The binder, a nanobody, covers a surface of a clostridial NYN domain-containing protein where the start of the chain and its first helix lie beside a short strand and the loop leading into it. Acidic side chains, exposed backbone and small nonpolar patches share this surface.

Target: MDIDIERQFVKRYIDKDYQERLLYEFGSPKKRVNALSRFSHNAEAILKKSVRKNVLTSPDGFQEKDQTVYIISWGENDGVTMPLSDALRYLDNSYSSVILVGSDFSLVKEEAETGYNKIFYLK

Starting nanobody: QVQLQESGGGLVQPGGSLRLSCAASGDISSINSIGWYRQSPGKQRELVATINRDDKTYHVYSVKGRFTISRENAKNAWYLQMNSLKPEDTGVYYCHAYRFGRPGSWGQGTQVTVSS

Computed backbone of the complex, before any changes:
């Protein structure tokens, strides 16, 4: 994983009250999976109120230029950088939490217990 | 700022090999990942492969198994080993530095031509 990207993601999008704990847990191999799970179930509550966020039901409402993005994931692509188009396909097909980190945006897939997952588009 | 310079391109026959190099200078610590892109005449620039600080790699399907991205930290250099080259691999190859929260940086490109 790229600690500098993850630190900057947390600093940019996460409420100050949760930043230190979340970053510590993301950096701990033992704690990372549980931290991602808690984050994805409670994402809206711990995101900064000042962050512009839109809830998407699919990638269709999403308009960013083609670019590479960094993946934070419970799955096999954790810490991988790939094209946004491939990352969206991975995010769409994943049953677990997935965070895509672009240069000036992020997508956060909330882990839902039902067949519908919220995707937060953060700017 | 980060400056990138590619080298190692050239003319090669189908089935041949080339190794591209990308040398970085400037604010190296700001680079989160390096990507190799290519642009064929009349087409959009497309990603070929990436490598991040943890040495996790990604290769697009069309080059998987033939191309290998790598890095040498001591020299601030990244490489693209290209084996089993095909005419469709012809293009200008660029390295690109992804930098979170900052504009990315591009090299000037190096020409690769695969032709008999």
């Amino acid at each position: 994983m790229d600690i500098d990207i993850e630190r900057q993601f947390v600093k940019r999008y996460i409420d100050k009250d949760y930043q230190e704990r979340l970053l510590y847990e993301f950096g701990s191999p033992k704690k990372r999976v549980n931290a991602l799970s808690r984050f994805s179930h409670n994402a809206e509550a711990i995101l900064k109120k000042s962050v512009r966020k839109n809830v998407l039901t699919s990638p269709d409402g999403f308009q960013e230029k083609d670019q590479t993005v960094y993946i934070i994931s419970w799955g096999e692509n954790d810490g991988v950088t790939m094209p946004l188009s491939d990352a969206l396909r991975y995010l769409d097909n994943s049953y677990s939490s997935v965070i895509l980190v672009g240069s000036d945006f992020s997508l956060v897939k909330e882990e839902a217990e039902t067949g519908y997952n919220k995707i937060f588009y953060l700017k | 700022q980060v400056q990138l310079q590619e080298s190692g391109g050239g003319l090669v026959q189908p089935g041949g090999s080339l190794r591209l190099s990308c040398a970085a200078s400037g604010d190296i610590s700001s680079i989160n990942s390096i990507g190799w892109y290519r642009q064929s005449p009349g087409k959009q620039r497309e990603l070929v492969a990436t490598i991040n600080r943890d040495d996790k790699t990604y290769h697009v399907y069309s080059v998987k198994g033939r191309f290998t991205i790598s890095r040498e930290n001591a020299k601030n250099a990244w490489y693209l080993q290209m084996n089993s080259l095909k005419p469709e691999d012809t293009g200008v190859y660029y390295c690109h530095a992804y930098r979170f929260g900052r504009p990315g940086s591009w090299g000037q490109g190096t020409q690769v031509t695969v032709s008999s």

Numbering runs sequentially along each chain, not by an antibody scheme. All structures and outcomes here are model predictions, and experiments might show otherwise. Each mutant is built on, and compared with, the best design so far, called the working design.

## Position 56, asparagine

The first edit is K to N at position 56, in CDR2, where lysine hydrogen-bonds to the target's D78 backbone and rests against V80. With it in place, the target is predicted to be engaged worse. No reliable pose emerges; asparagine may be too short to serve both contacts.

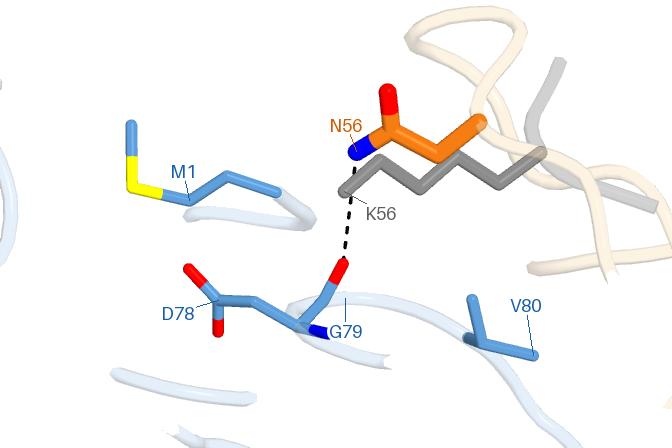
K to N at position 56 near target D78 and V80, with the old side chain gray, the new orange and target residues blue. The close-ups each come from a single predicted structure, whose polar contacts are dashed; a bond that most other predictions lack is treated as absent in the text.

## Position 58, methionine

Y to M at position 58 replaces a CDR2 ring lying on target V80 and M82. Once it is made, the modelled interaction is undermined. The pose is uncertain, but a flexible chain probably covers this patch less well than a flat ring.

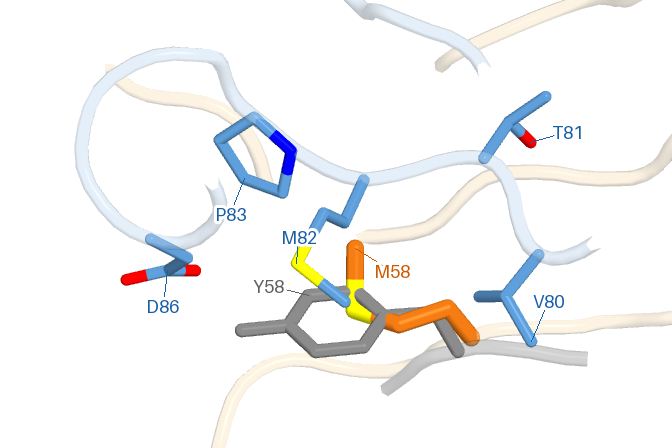
Y to M at position 58, beside target V80 and M82.

## Position 52, phenylalanine

N to F at position 52 removes a CDR2 amide that hydrogen-bonds to the target's G79 backbone. This mutant is predicted to stick far worse, and cannot be placed with confidence. Phenylalanine offers no such bond and may crowd the site.

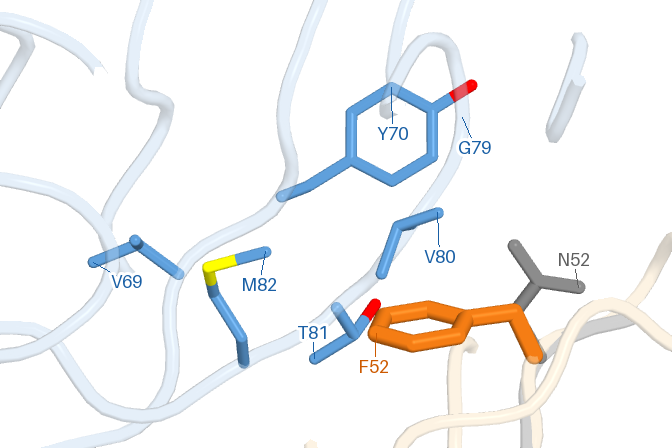
N to F at position 52, laid onto the working design's pose near target G79 and T81.

## Position 58, threonine

Y to T at position 58 puts a small, branched residue where the ring meets target V80 and M82. If it is made, the binder is expected to bind far worse. No dependable pose results; threonine presumably cannot span the patch.

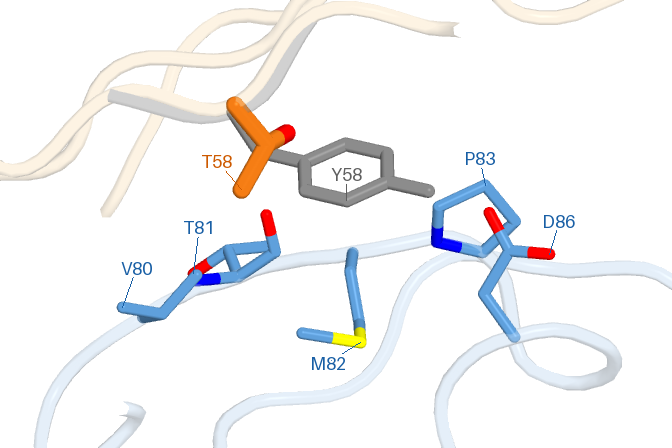
Y to T at position 58, overlaid on the working design's pose by target V80 and M82.

## Position 33, aspartate

S to D at position 33 changes a CDR1 residue touching target T81. Against the working design, the mutant is predicted to bind more weakly. Its placement is unresolved, though negative charge plausibly suits this acidic surface poorly.

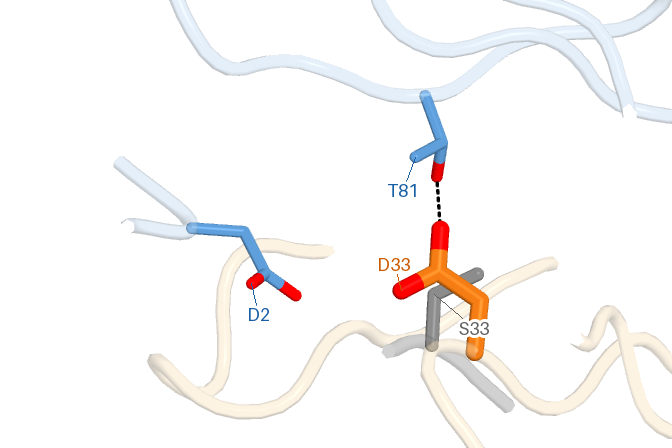
S to D at position 33, with target D2 and T81.

## Position 56, isoleucine

K to I at position 56 revisits the lysine contacting target D78 and V80. With isoleucine in place, predicted engagement is worse, and the model settles on no pose. Taken with asparagine, this suggests that the site needs length and a hydrogen-bonding tip together, perhaps with positive charge.

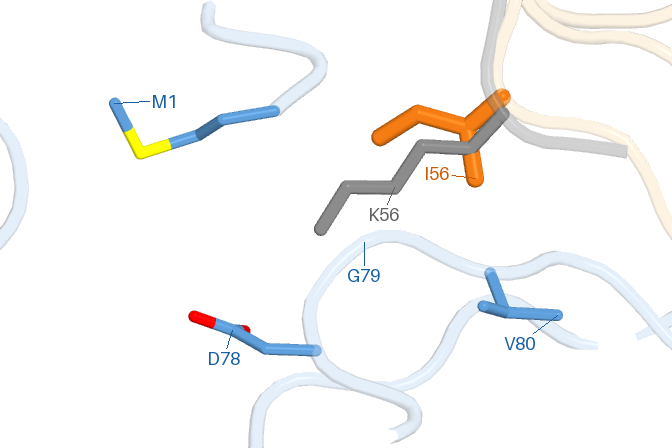
K to I at position 56, near target D78 and V80.

## Position 101, serine

G to S at position 101 adds a side chain where CDR3 grazes target S103. Once it is made, the computed interaction is strengthened, and the mutant becomes the working design. Serine brushes target Q8 and S103, while binder F100 gains contact with S103. The benefit may come from settling the loop.

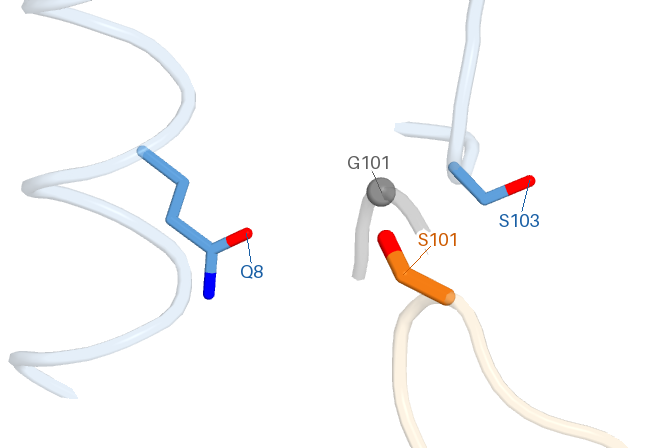
G to S at position 101, with target Q8 and S103.

## Position 100, tyrosine

F to Y at position 100 adds a hydroxyl to a CDR3 ring contacting target I5, Q8, V101, G102 and S103. The mutant is predicted to stick better, and the edit is kept. Tyrosine retains these contacts except G102. Elsewhere, binder N52 gains a hydrogen bond to target T81 and binder K56 meets target G79, so a subtle reseating may be responsible.

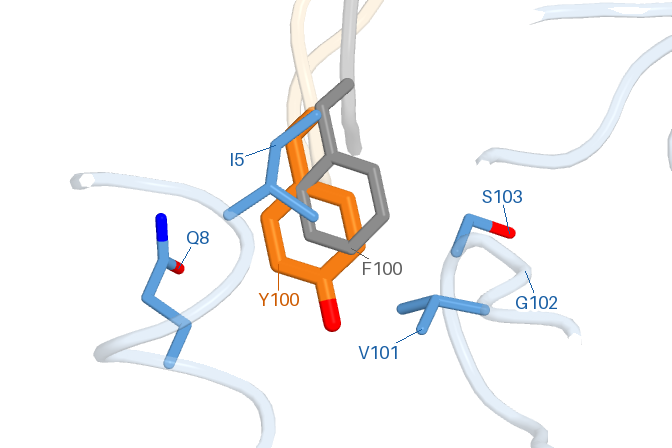
F to Y at position 100, among target I5, Q8, V101 and S103.

## Position 57, serine

T to S at position 57 trims a CDR2 residue that only skims target V80. If it is made, binding is expected to be far worse. Serine still skims V80; binder K56 loses its packing there, and binder T50 gains packing on target T81. These shifts hardly explain so large an effect.

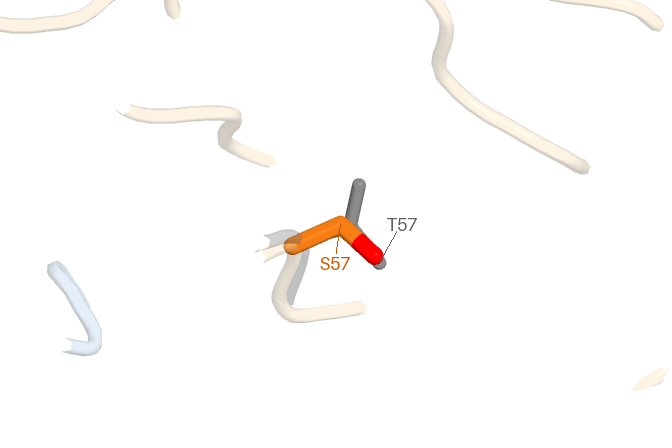
T to S at position 57, with no target residue close enough to draw.

## Positions 50, 100 and 101

This mutant combines T to N at position 50, Y to H at position 100 and S to T at position 101. In the working design, T50 hydrogen-bonds to the target's T81 backbone, Y100 lies on target I5, Q8, V101 and S103, and S101 bonds to that S103's backbone.

The mutant is predicted to bind more tightly, and all three edits carry forward. N50 rests against T81, H100 keeps I5 and Q8, and T101 hydrogen-bonds to Q8. CDR3 may profit from concentrating on the helix, but no edit can be credited alone.

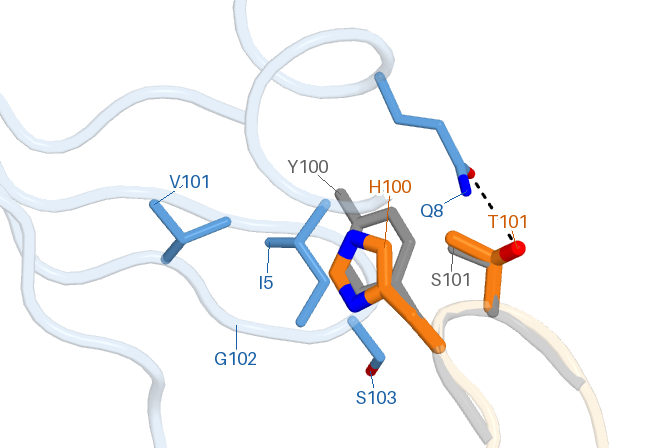
Y to H at position 100 and S to T at position 101, near target I5, Q8 and S103.

## Positions 33, 53 and 58

Next come S to T at position 33, R to K at position 53 and Y to K at position 58. Binder S33 grazes target T81, and R53 forms a salt bridge with target D2. Binder Y58 now covers target V80, M82, P83 and D86, hydrogen-bonding to the last.

With these in place, modelled engagement is far worse, with no trustworthy pose. Losing the ring is a plausible cause, though the other edits may contribute.

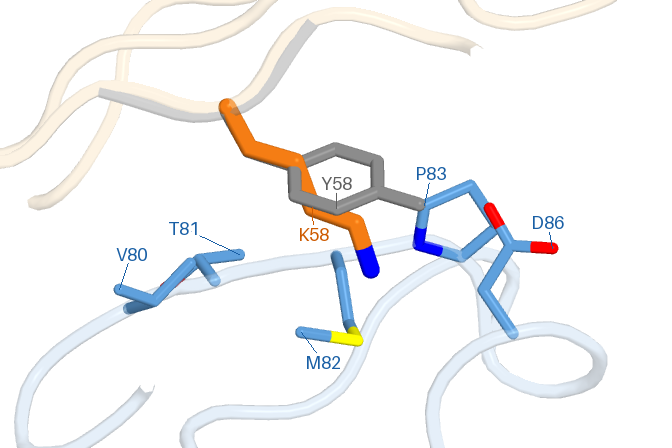
Y to K at position 58, laid onto the working design's pose by target V80, M82, P83 and D86.

## Positions 32, 53 and 58

N to D at position 32 joins R to G at position 53 and Y to H at position 58. Binder N32 hydrogen-bonds to target D2 and touches I5; R53 pairs with D2, and Y58 covers the V80 patch.

Once these are made, the predicted interaction is severely undermined and the pose is in doubt. Removing a positive charge and adding a negative one near D2 could repel the target, but the ring changes too.

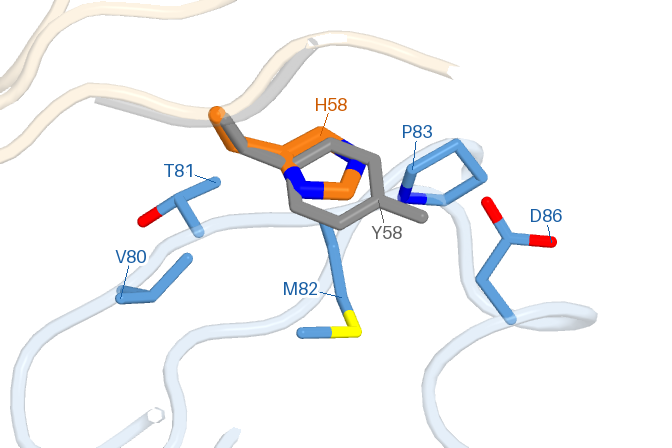
Y to H at position 58, overlaid on the working design's pose by target V80, M82, P83 and D86.

## Position 98, tryptophan

Y to W at position 98 enlarges a CDR3 residue in light contact with target I5 and S103. This mutant is predicted to stick far worse. Tryptophan packs against target I5, T68 and T81, so added contact does not account for the result; its bulk may strain the fit.

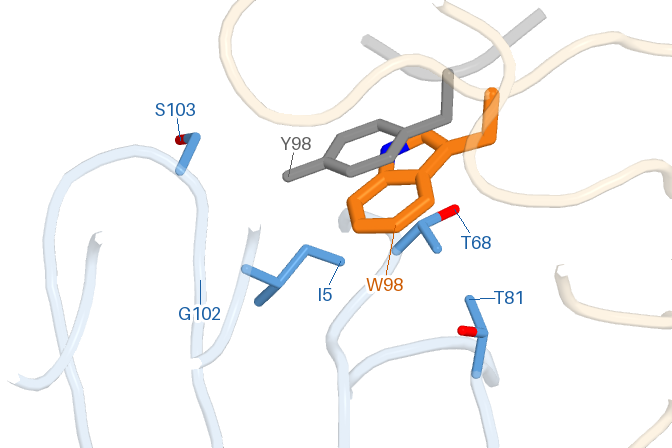
Y to W at position 98, among target I5, T68 and T81.

## Position 52, serine

N to S at position 52 shortens the residue now hydrogen-bonding to both the target's G79 backbone and T81. If it is made, binding is expected to be far worse. Serine merely brushes G79, apparently too short for either bond, although binder Y98 gains contact with target T68.

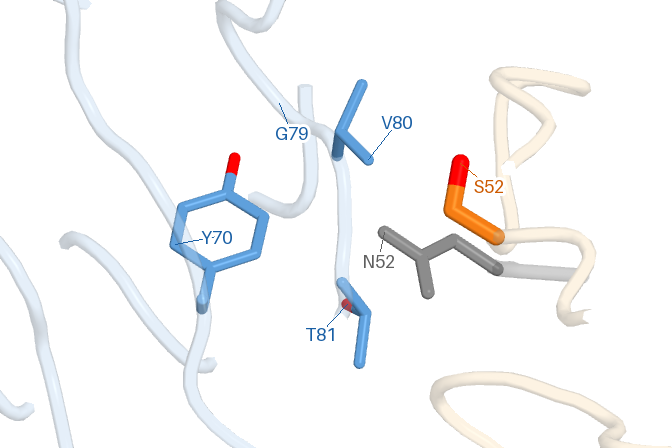
N to S at position 52, near target G79 and T81.

## Position 52, phenylalanine again

N to F at position 52 returns in the updated working design, displacing the amide bonded to target G79 and T81. The mutant is predicted to bind far more weakly, without a convincing pose. Both a smaller and a larger residue fare badly, suggesting that the amide's reach and bonding matter.

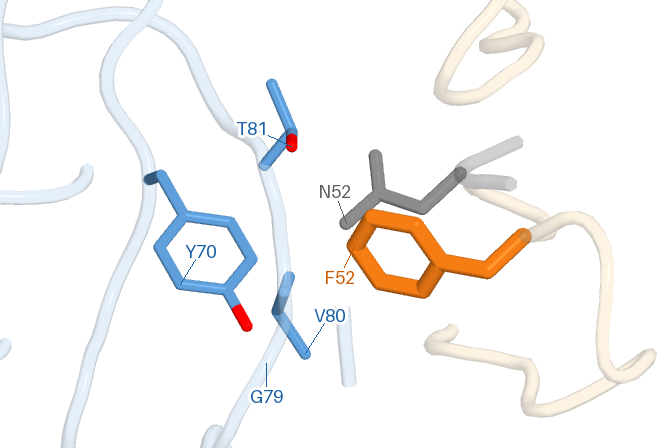
N to F at position 52, with target Y70, G79 and T81.

## Positions 50, 54 and 100

Here N to T at position 50 accompanies D to G at position 54 and H to F at position 100. Binder N50 touches target T81, D54 lies against target M1 and bonds to its backbone, and H100 meets target I5 and Q8.

With these in place, computed engagement is far worse. T50 regains its bond to the T81 backbone and F100 adds target V101, but G54 holds no steady contact. Binder K56 also loses target G79, and binder T101 its bond to Q8. Releasing M1 may be costly, though that edit is not isolated.

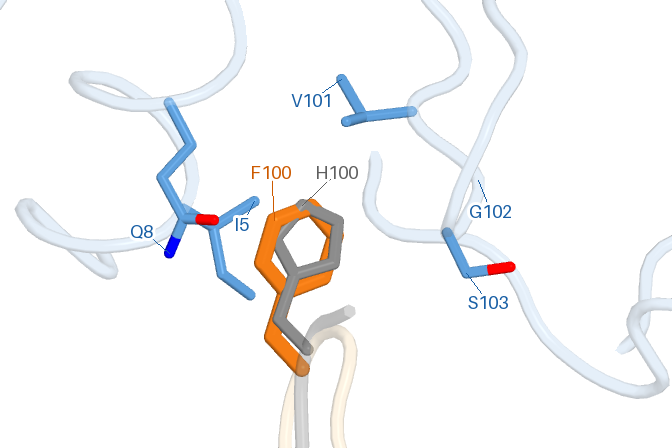
H to F at position 100, near target I5, Q8 and V101.

## What this target wants

The best design carries N50, H100 and T101. It is predicted to bind far better than the starting nanobody, with a confidently modelled interface.

Final nanobody: QVQLQESGGGLVQPGGSLRLSCAASGDISSINSIGWYRQSPGKQRELVANINRDDKTYHVYSVKGRFTISRENAKNAWYLQMNSLKPEDTGVYYCHAYRHTRPGSWGQGTQVTVSS

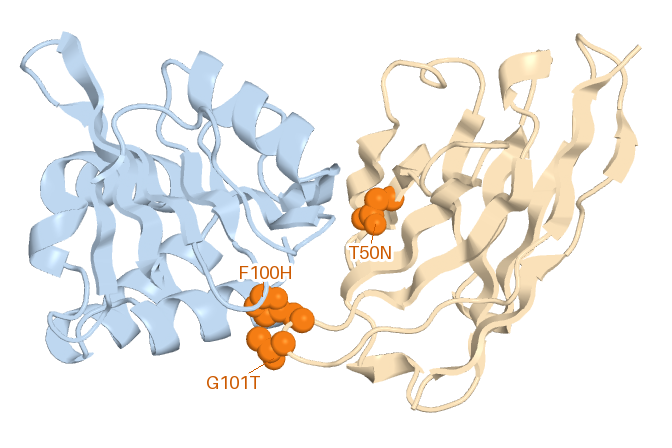
The final complex, with the target pale blue, the binder pale orange and side chains differing from the start as orange spheres.

The predictions favor a CDR2 matched to the target's loop and strand: asparagine at binder position 52 for G79 and T81, lysine at 56 for D78 and V80, and tyrosine at 58 across V80, M82, P83 and D86. Threonine at 57 is preferred to serine despite its slight contact.

Binder N32, R53 and D54 hold the target's M1 and D2, while binder N50 and L47 touch its T81 and P83, though none is tested alone. In CDR3, the predictions favor a polar ring at 100 against target I5 and Q8, beside a small hydroxyl residue at 101. They disfavor aspartate at 33, tryptophan at 98 and every replacement tried at 52, 56 and 58.